Designing an antibody Fv against a cytoplasmic protein

The target is a cytoplasmic protein with this sequence: MHVISRAPFDAATNQFPNQAVALADLYRVIKREMYATPEDMKKRFPSLDRMKYREKWWVIDIGGGHLRVMFFADFERGKIFIKHITSHAEYDRLTEYYRRNKE

The starting antibody Fv is: VH: QVQLVQSGAEVKETGESLNISCKVSGNTSTNSWISWVRQMPGNGLEWMGRINPSNSVTNYRPSFQGHVTISADKSTSTAYLQWRSLKASDTAMYYCARNKGVDSGSSNIFNILGIWGQGTMVTVSS VL: EIVMTQSPLTLPVTPGAPASISCRSSQSVLYQDLLNVVDWYLQKPGQSPQLLIYLPKIKHSGVPDRFSGSGSGTDFTLKISRVEAEDVGVYYCMQSLLPADFGQGTRLEIK

Modelled complex:
């Protein structure tokens, strides 16, 4: 997939240094692999789930569940845009924000 | 707090065997790699190898493979560095160090040395 | 094996002045197109080495803010913004892939 920016990964590595390898492995895998459908991506990432409050937004768990990665994906064009890489607690706050501020 | 406590200084002769130890205390993590580092008198640091005490998987710098043995006892949280036959060139300070986790799963790629033992001075006379 | 070359080997510094130590790797230390796996250690006189900085810019717990690391490709730098007397010792860079390789060390001295 074409990952639009590495900046979210660099920021997350600095904020969560104990997850540096998980972040790097994720970055490499999604850069190298193509997913034609969400179903194909779910084979690689079993934790893949749809975000309820944003169209074409997805979430995966990495680092043994320590991090939540929220992203926009266009599977037809093969593009991924990372929106947030967060702790579990921060993810809950962001989910509540998006619930209140639906598109 | 995690601490690494090494065995005491050793004065040996060439051809003797030696086993020095590194005990991990205060540890709440079970999967930390332990590295061994040599510092010859007046010289810099040299990474020798490492062990995961939980499964005894070891990695050696190629120049040390066959010259030393790295082992561990997970029941005592202790790593060992062993020689079958010491040489005068083995005279050095030996440190153990605990690898810093940058992956909670089991990263075995990075050797970031977060916590160090006090060192064991080994003197080998000919 | 990756050769880590430090410069200078001896660095005399006036107290309160900045210091800069260079480390060059003989080949790439980049992991997964994202992480440069280079760390910095200080060995104070008569002490064990201690980790200062890892993944060349992340400060280890308890390291003063005057220390910073940077670099990419094969060139890495440790900086001290204002040298204090307690900063005296030998600084080592290390590439911490497997097997790991230290630089030869840089002795920081107060002049």

All structures and binding outcomes here are predictions, with no experimental measurements behind them.

Round 1 makes the mutation L:Q32→R in CDR-L1 (H: and L: mark the heavy and light chains, each numbered sequentially; target residues have no prefix). The glutamine lies against A24 and R28 and hydrogen-bonds to D25 and R28. The variant ranks higher and becomes the parent sequence. Arginine keeps the packing and forms a salt bridge with D25, which probably outweighs having a like charge near R28.

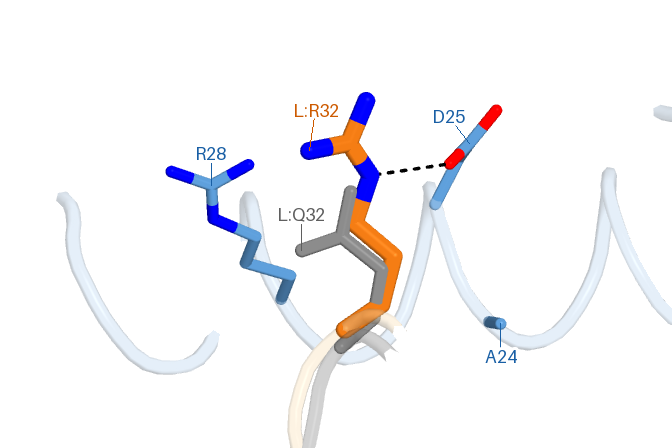
L:Q32→R beside A24, D25 and R28, with the old side chain gray, the new one orange and target residues blue. These views use one predicted model apiece and draw its polar contacts as dashes; a bond that most other predictions lack is treated as absent in the text.

Round 2 tries L:L35→D, at a CDR-L1 leucine resting on the helical residues A20 and A24. It ranks far lower, and the parent stays. No reliable bound structure emerges, but alanines offer a carboxylate no partner, so burying the charge is likely costly.

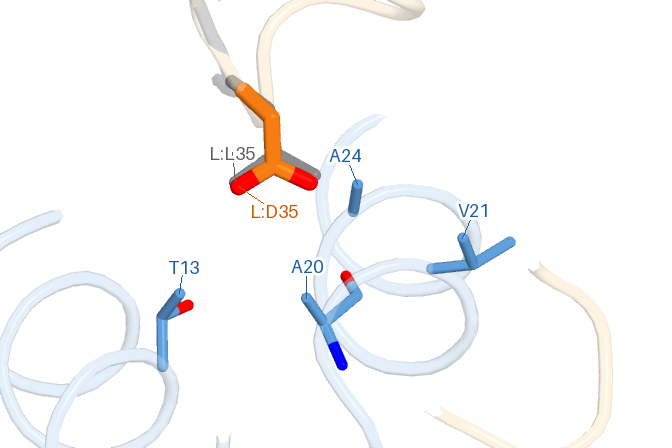
L:L35→D overlaid on the parent pose, near T13, A20, V21 and A24.

Round 3 combines H:V102→K, L:R32→W, L:L34→T and L:I58→L. In CDR-H3, H:V102 bonds backbone to backbone with A20 and V21. L:R32 pairs with D25, L:L34 sits against F9, A24 and Y27 while its backbone bonds to R6, and L:I58 covers T13, N14 and P17. The set comes out far behind in the prediction and is dropped. Its placement is uncertain; losing the salt bridge and the leucine's packing may both contribute.

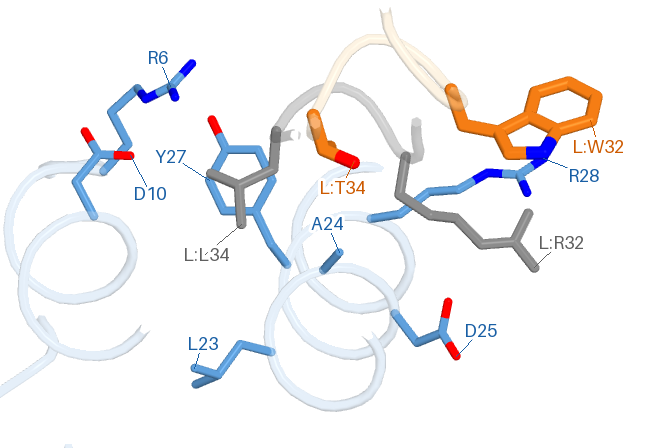
L:R32→W and L:L34→T overlaid on the parent pose, with R6, D10, L23, A24, D25, Y27 and R28.

Round 4 brings H:V102→W, H:S104→M, L:K57→Q and L:I58→W. The valine adjoins A20 and V21, the serine bonds to the G63 backbone, the lysine grazes N14, and the isoleucine spans T13, N14 and P17. These mutations are predicted to diminish binding sharply and are discarded. With no dependable pose to inspect, crowding by the tryptophans is only a guess.

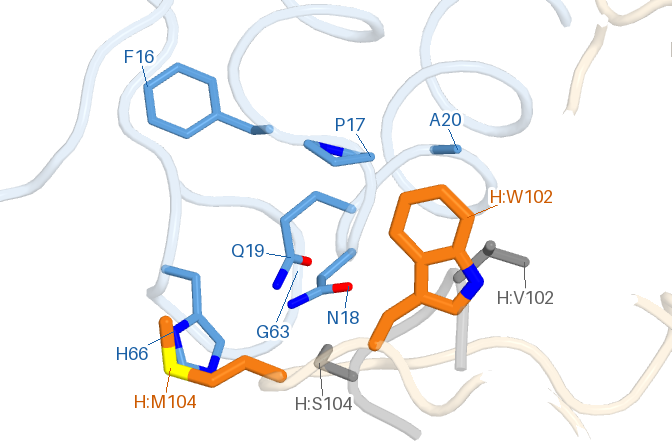
H:V102→W and H:S104→M overlaid on the parent pose, near F16 through A20, G63 and H66.

Round 5 tests L:V38→L, at a CDR-L1 position without lasting target contact. It ranks worse, so valine stays. Leucine does not engage the target either, yet the bond from H:S104 to G63 disappears. The larger side chain may shift the loops indirectly.

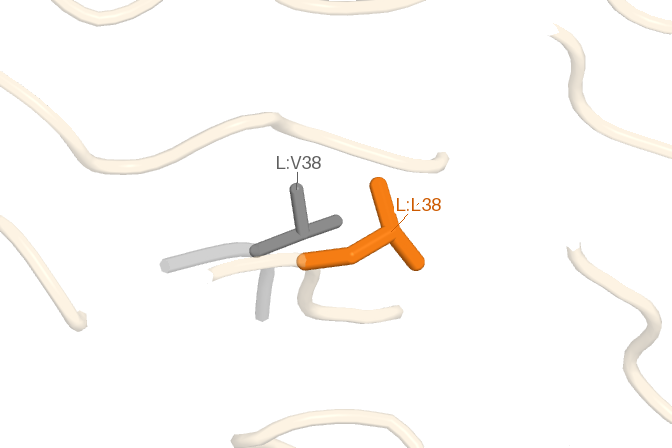
L:V38→L, with no target residue close enough to draw.

Round 6 makes H:D103→M. The aspartate leans on V21 and shares a backbone hydrogen bond with N18. Methionine ranks lower and is not kept. It only brushes N18, while H:V102 loses its backbone bonds to A20 and V21, and H:I109 leaves V21. A short polar residue may better support this loop's shape.

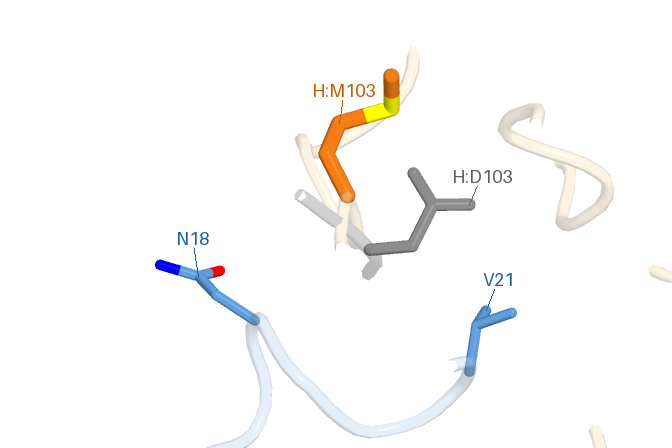
H:D103→M beside N18 and V21.

Round 7 joins H:F110→Y, L:Y31→F, L:L34→G and L:K57→P. H:F110 touches V21, L:Y31 touches A24 and hydrogen-bonds to D25, L:L34 nestles among F9, A24 and Y27, and L:K57 skims N14. The variant ranks far worse and is set aside. It cannot be placed with confidence. Removing the L:Y31 hydroxyl and the leucine side chain could explain this, as could proline's constraint on CDR-L2.

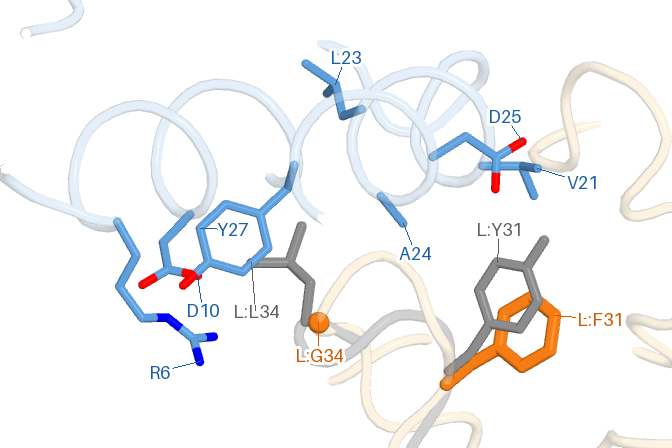
L:L34→G and L:Y31→F overlaid on the parent pose, with R6, D10, V21, L23, A24, D25 and Y27.

Round 8 tries L:L35→E, again replacing the leucine on A20 and A24. The prediction puts it far behind, and leucine remains. As with aspartate, no convincing complex results. Extra reach does not help, which suggests that this nonpolar patch disfavors the charge.

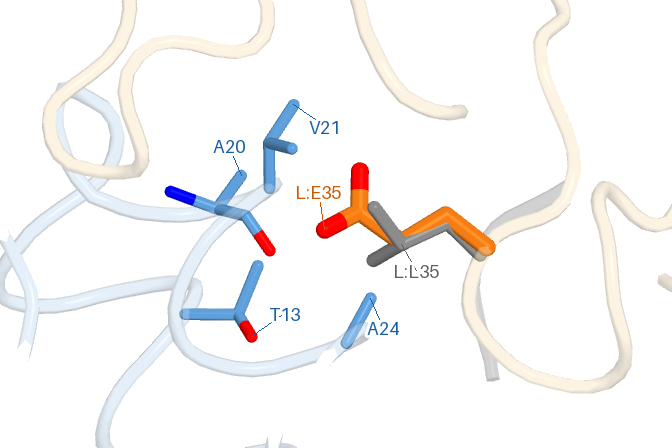
L:L35→E overlaid on the parent pose, near T13, A20, V21 and A24.

Round 9 alters CDR-H3 with H:K100→R, H:D103→S, H:S104→D and H:S107→R. H:K100 and H:S107 have no consistent target partners, H:D103 meets N18 and V21, and H:S104 bonds to G63. Together they are predicted to boost binding, and all four enter the parent sequence. H:R100 hydrogen-bonds to N18, H:S103 preserves the aspartate's contacts, and H:D104 bonds to Q19 and the target histidine H66 while lying against G63 and H66. H:R107 finds no steady partner, and L:I58 slips off P17. The added polar contacts plausibly help, though no single mutation can take the credit.

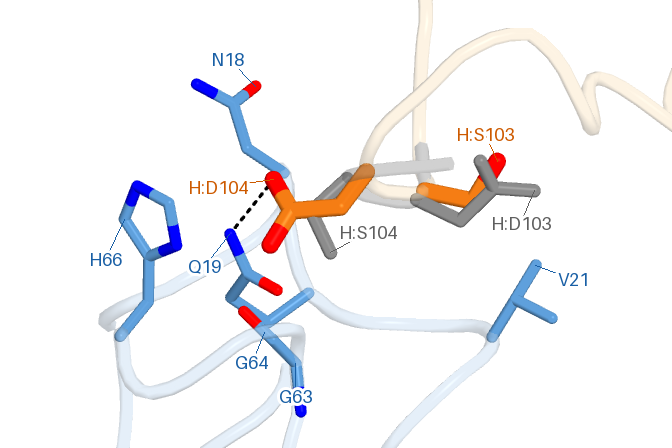
H:S104→D and H:D103→S among N18, Q19, V21, G63, G64 and H66.

Round 10 makes H:S106→G, at a serine with no persistent target contact. It ranks lower and is rejected. Glycine makes no such contact either, but H:V102 loses its backbone bonds and H:S103 leaves V21. New packing, of H:V102 and H:D104 against V21 and of L:I58 against P17, apparently fails to compensate. Glycine's flexibility may let the loop rearrange.

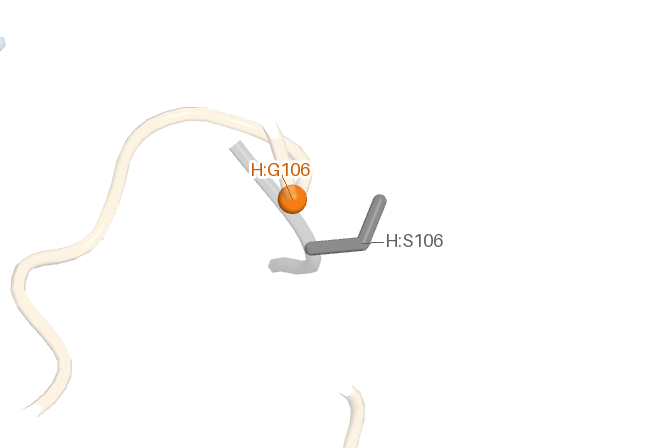
H:S106→G, with no target residue near enough to show.

Round 11 combines H:R107→Y, H:I109→L, L:Y54→F and L:I58→V. The arginine has no regular partner, H:I109 touches V21, the framework residue L:Y54 rests on P17, and L:I58 meets T13 and N14. This set comes out behind, leaving the parent unchanged. H:Y107 bonds to the P17 backbone, and L:F54 and L:V58 both contact that proline. However, H:L109 loses V21, and the backbone bonds of H:V102 and H:S103 vanish, perhaps costing more than the new contacts return.

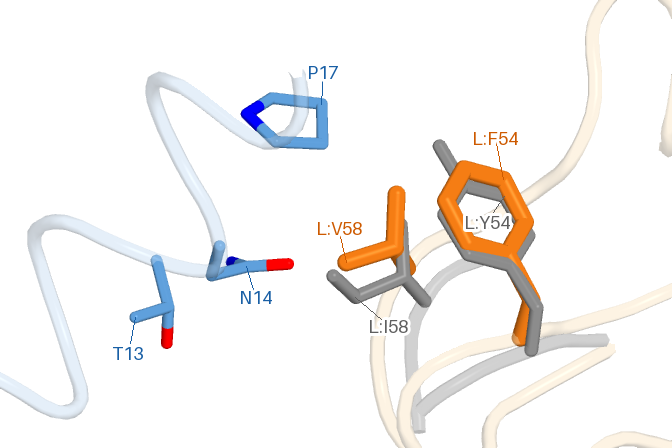
L:I58→V and L:Y54→F beside T13, N14 and P17.

Round 12 introduces H:V102→L, L:Y31→F, L:R32→F and L:D33→L. The valine's backbone bonds to A20 and V21, L:Y31 and L:R32 both engage D25, and L:D33 lies on Y27 and forms a salt bridge with the target's R32. The variant ranks much lower and is dropped. Its binding mode is unresolved, but stripping polar groups from CDR-L1 probably leaves the charged target residues poorly matched.

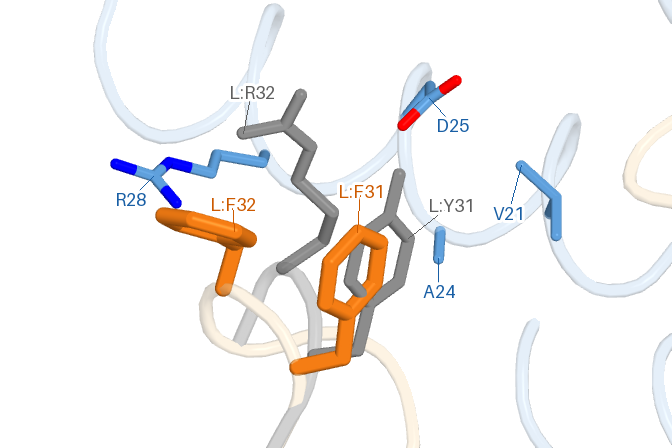
L:R32→F and L:Y31→F overlaid on the parent pose, with V21, A24, D25 and R28.

Round 13 tests H:D104→N, H:F110→V, L:L35→I and L:Y54→I. The aspartate bonds to Q19 and H66, the phenylalanine touches V21, the leucine covers A20 and A24, and the tyrosine meets P17. The result ranks about level, and the parent is retained. H:V110 and L:I35 keep the old packing, suggesting that other hydrophobic residues fit there. H:N104 disengages, L:I54 only grazes P17, and L:I58 regains it. H:V102 and H:S103 lose their backbone bonds, so that loss does not always lower the ranking; the contacts do not explain why.

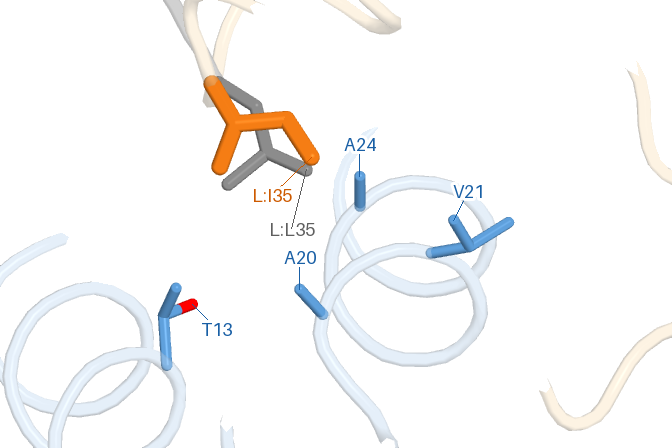
L:L35→I beside T13, A20, V21 and A24.

Round 14 makes H:V57→D, H:D104→T, H:I109→V and L:L98→R. H:V57 in CDR-H2 and L:L98 in CDR-L3 lack steady target contacts, H:D104 bonds to Q19 and H66, and H:I109 touches V21. The combination comes out ahead in the prediction and becomes the parent sequence. H:T104 rests on H66 without the hydrogen bonds, H:V109 keeps V21, L:I58 recovers P17, and neither new charge engages the target. These contacts leave the gain largely unexplained.

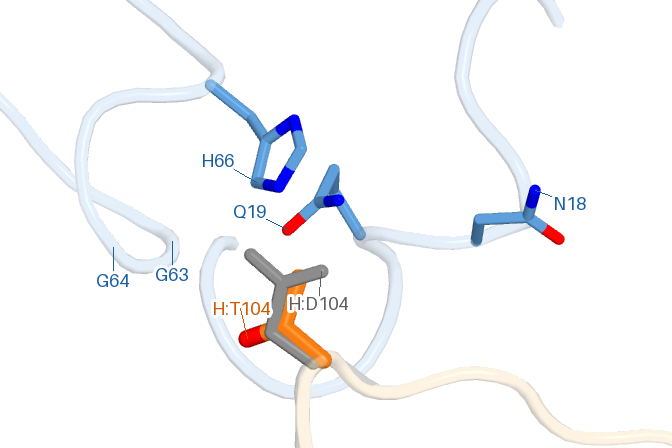
H:D104→T among N18, Q19, G63, G64 and H66.

Round 15 tries H:R107→W, L:D33→W, L:L34→V and L:L35→Y. In this parent, H:R107 forms a salt bridge with D25. L:D33 touches Y27, L:L34 contacts R6, F9, A24 and Y27, and L:L35 covers A20 and A24. Predicted binding diminishes greatly, and none is kept. No trustworthy pose is available, though the missing salt bridge and bulky rings against the helix are plausible causes.

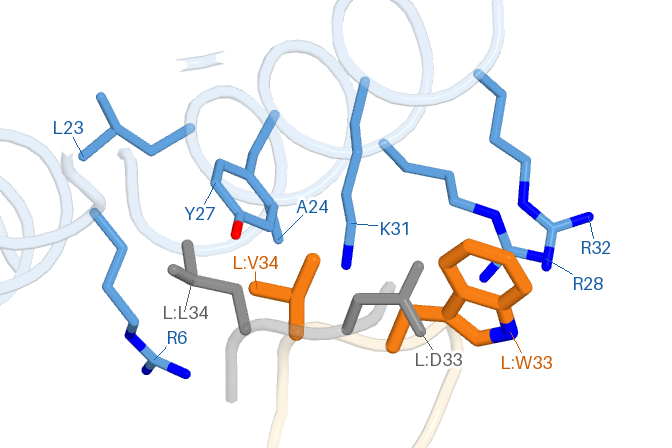
L:L34→V and L:D33→W overlaid on the parent pose, with target residues R6, L23, A24, Y27, R28, K31 and R32.

Round 16 combines H:R100→Y, H:G101→E, L:Y31→H and L:L34→F. The arginine bonds to N18, which the glycine just brushes. The tyrosine lies on V21 and A24 and bonds to D25, and the leucine meets R6, F9, A24 and Y27. The variant ranks far worse, so the parent stands. Its geometry is uncertain; disturbed hydrogen bonds and crowding are both possible.

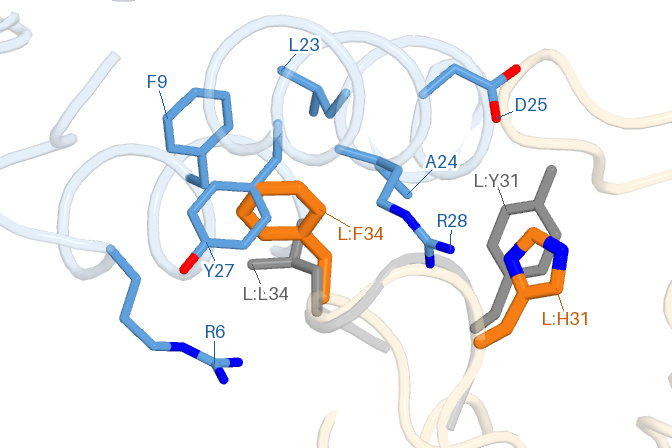
L:L34→F and L:Y31→H overlaid on the parent pose, with R6, F9, L23, A24, D25, Y27 and R28.

The best design is the parent from round 14, which ranks far higher than the start and has a confidently predicted interface. It carries H:V57→D, H:K100→R, H:D103→S, H:S104→T, H:S107→R, H:I109→V, L:Q32→R and L:L98→R.

Its sequence is: VH: QVQLVQSGAEVKETGESLNISCKVSGNTSTNSWISWVRQMPGNGLEWMGRINPSNSDTNYRPSFQGHVTISADKSTSTAYLQWRSLKASDTAMYYCARNRGVSTGSRNVFNILGIWGQGTMVTVSS VL: EIVMTQSPLTLPVTPGAPASISCRSSQSVLYRDLLNVVDWYLQKPGQSPQLLIYLPKIKHSGVPDRFSGSGSGTDFTLKISRVEAEDVGVYYCMQSLRPADFGQGTRLEIK

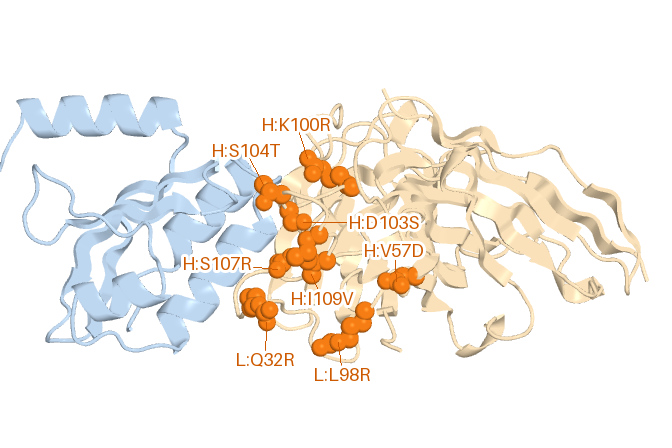
The whole final complex, with the target pale blue, the binder pale orange and side chains that differ from the start as orange spheres.

The predictions favor a binder that holds the helix from A20 to R28 with CDR-L1 and CDR-H3. The clearest preferences are arginine at L:32, pairing with D25, and an aliphatic residue at L:35, over A20 and A24. The best design also meets D25 with L:Y31 and H:R107, sets L:L34 among R6, F9, A24 and Y27, rests L:D33 on Y27, and covers P17 with L:Y54 and L:I58, although these positions change only in groups.

In CDR-H3, the favored pattern is arginine at H:100 toward N18, backbone bonds from H:V102 and a short polar H:103 to the stretch from N18 to V21, a small polar H:104 near H66, and hydrophobic residues at H:109 and H:110 against V21. The predictions disfavor acids at L:35, methionine at H:103, and even glycine at H:106 or leucine at L:38, neither of which steadily contacts the target. They also weigh heavily against every tested combination that replaces H:V102, L:Y31 or L:L34.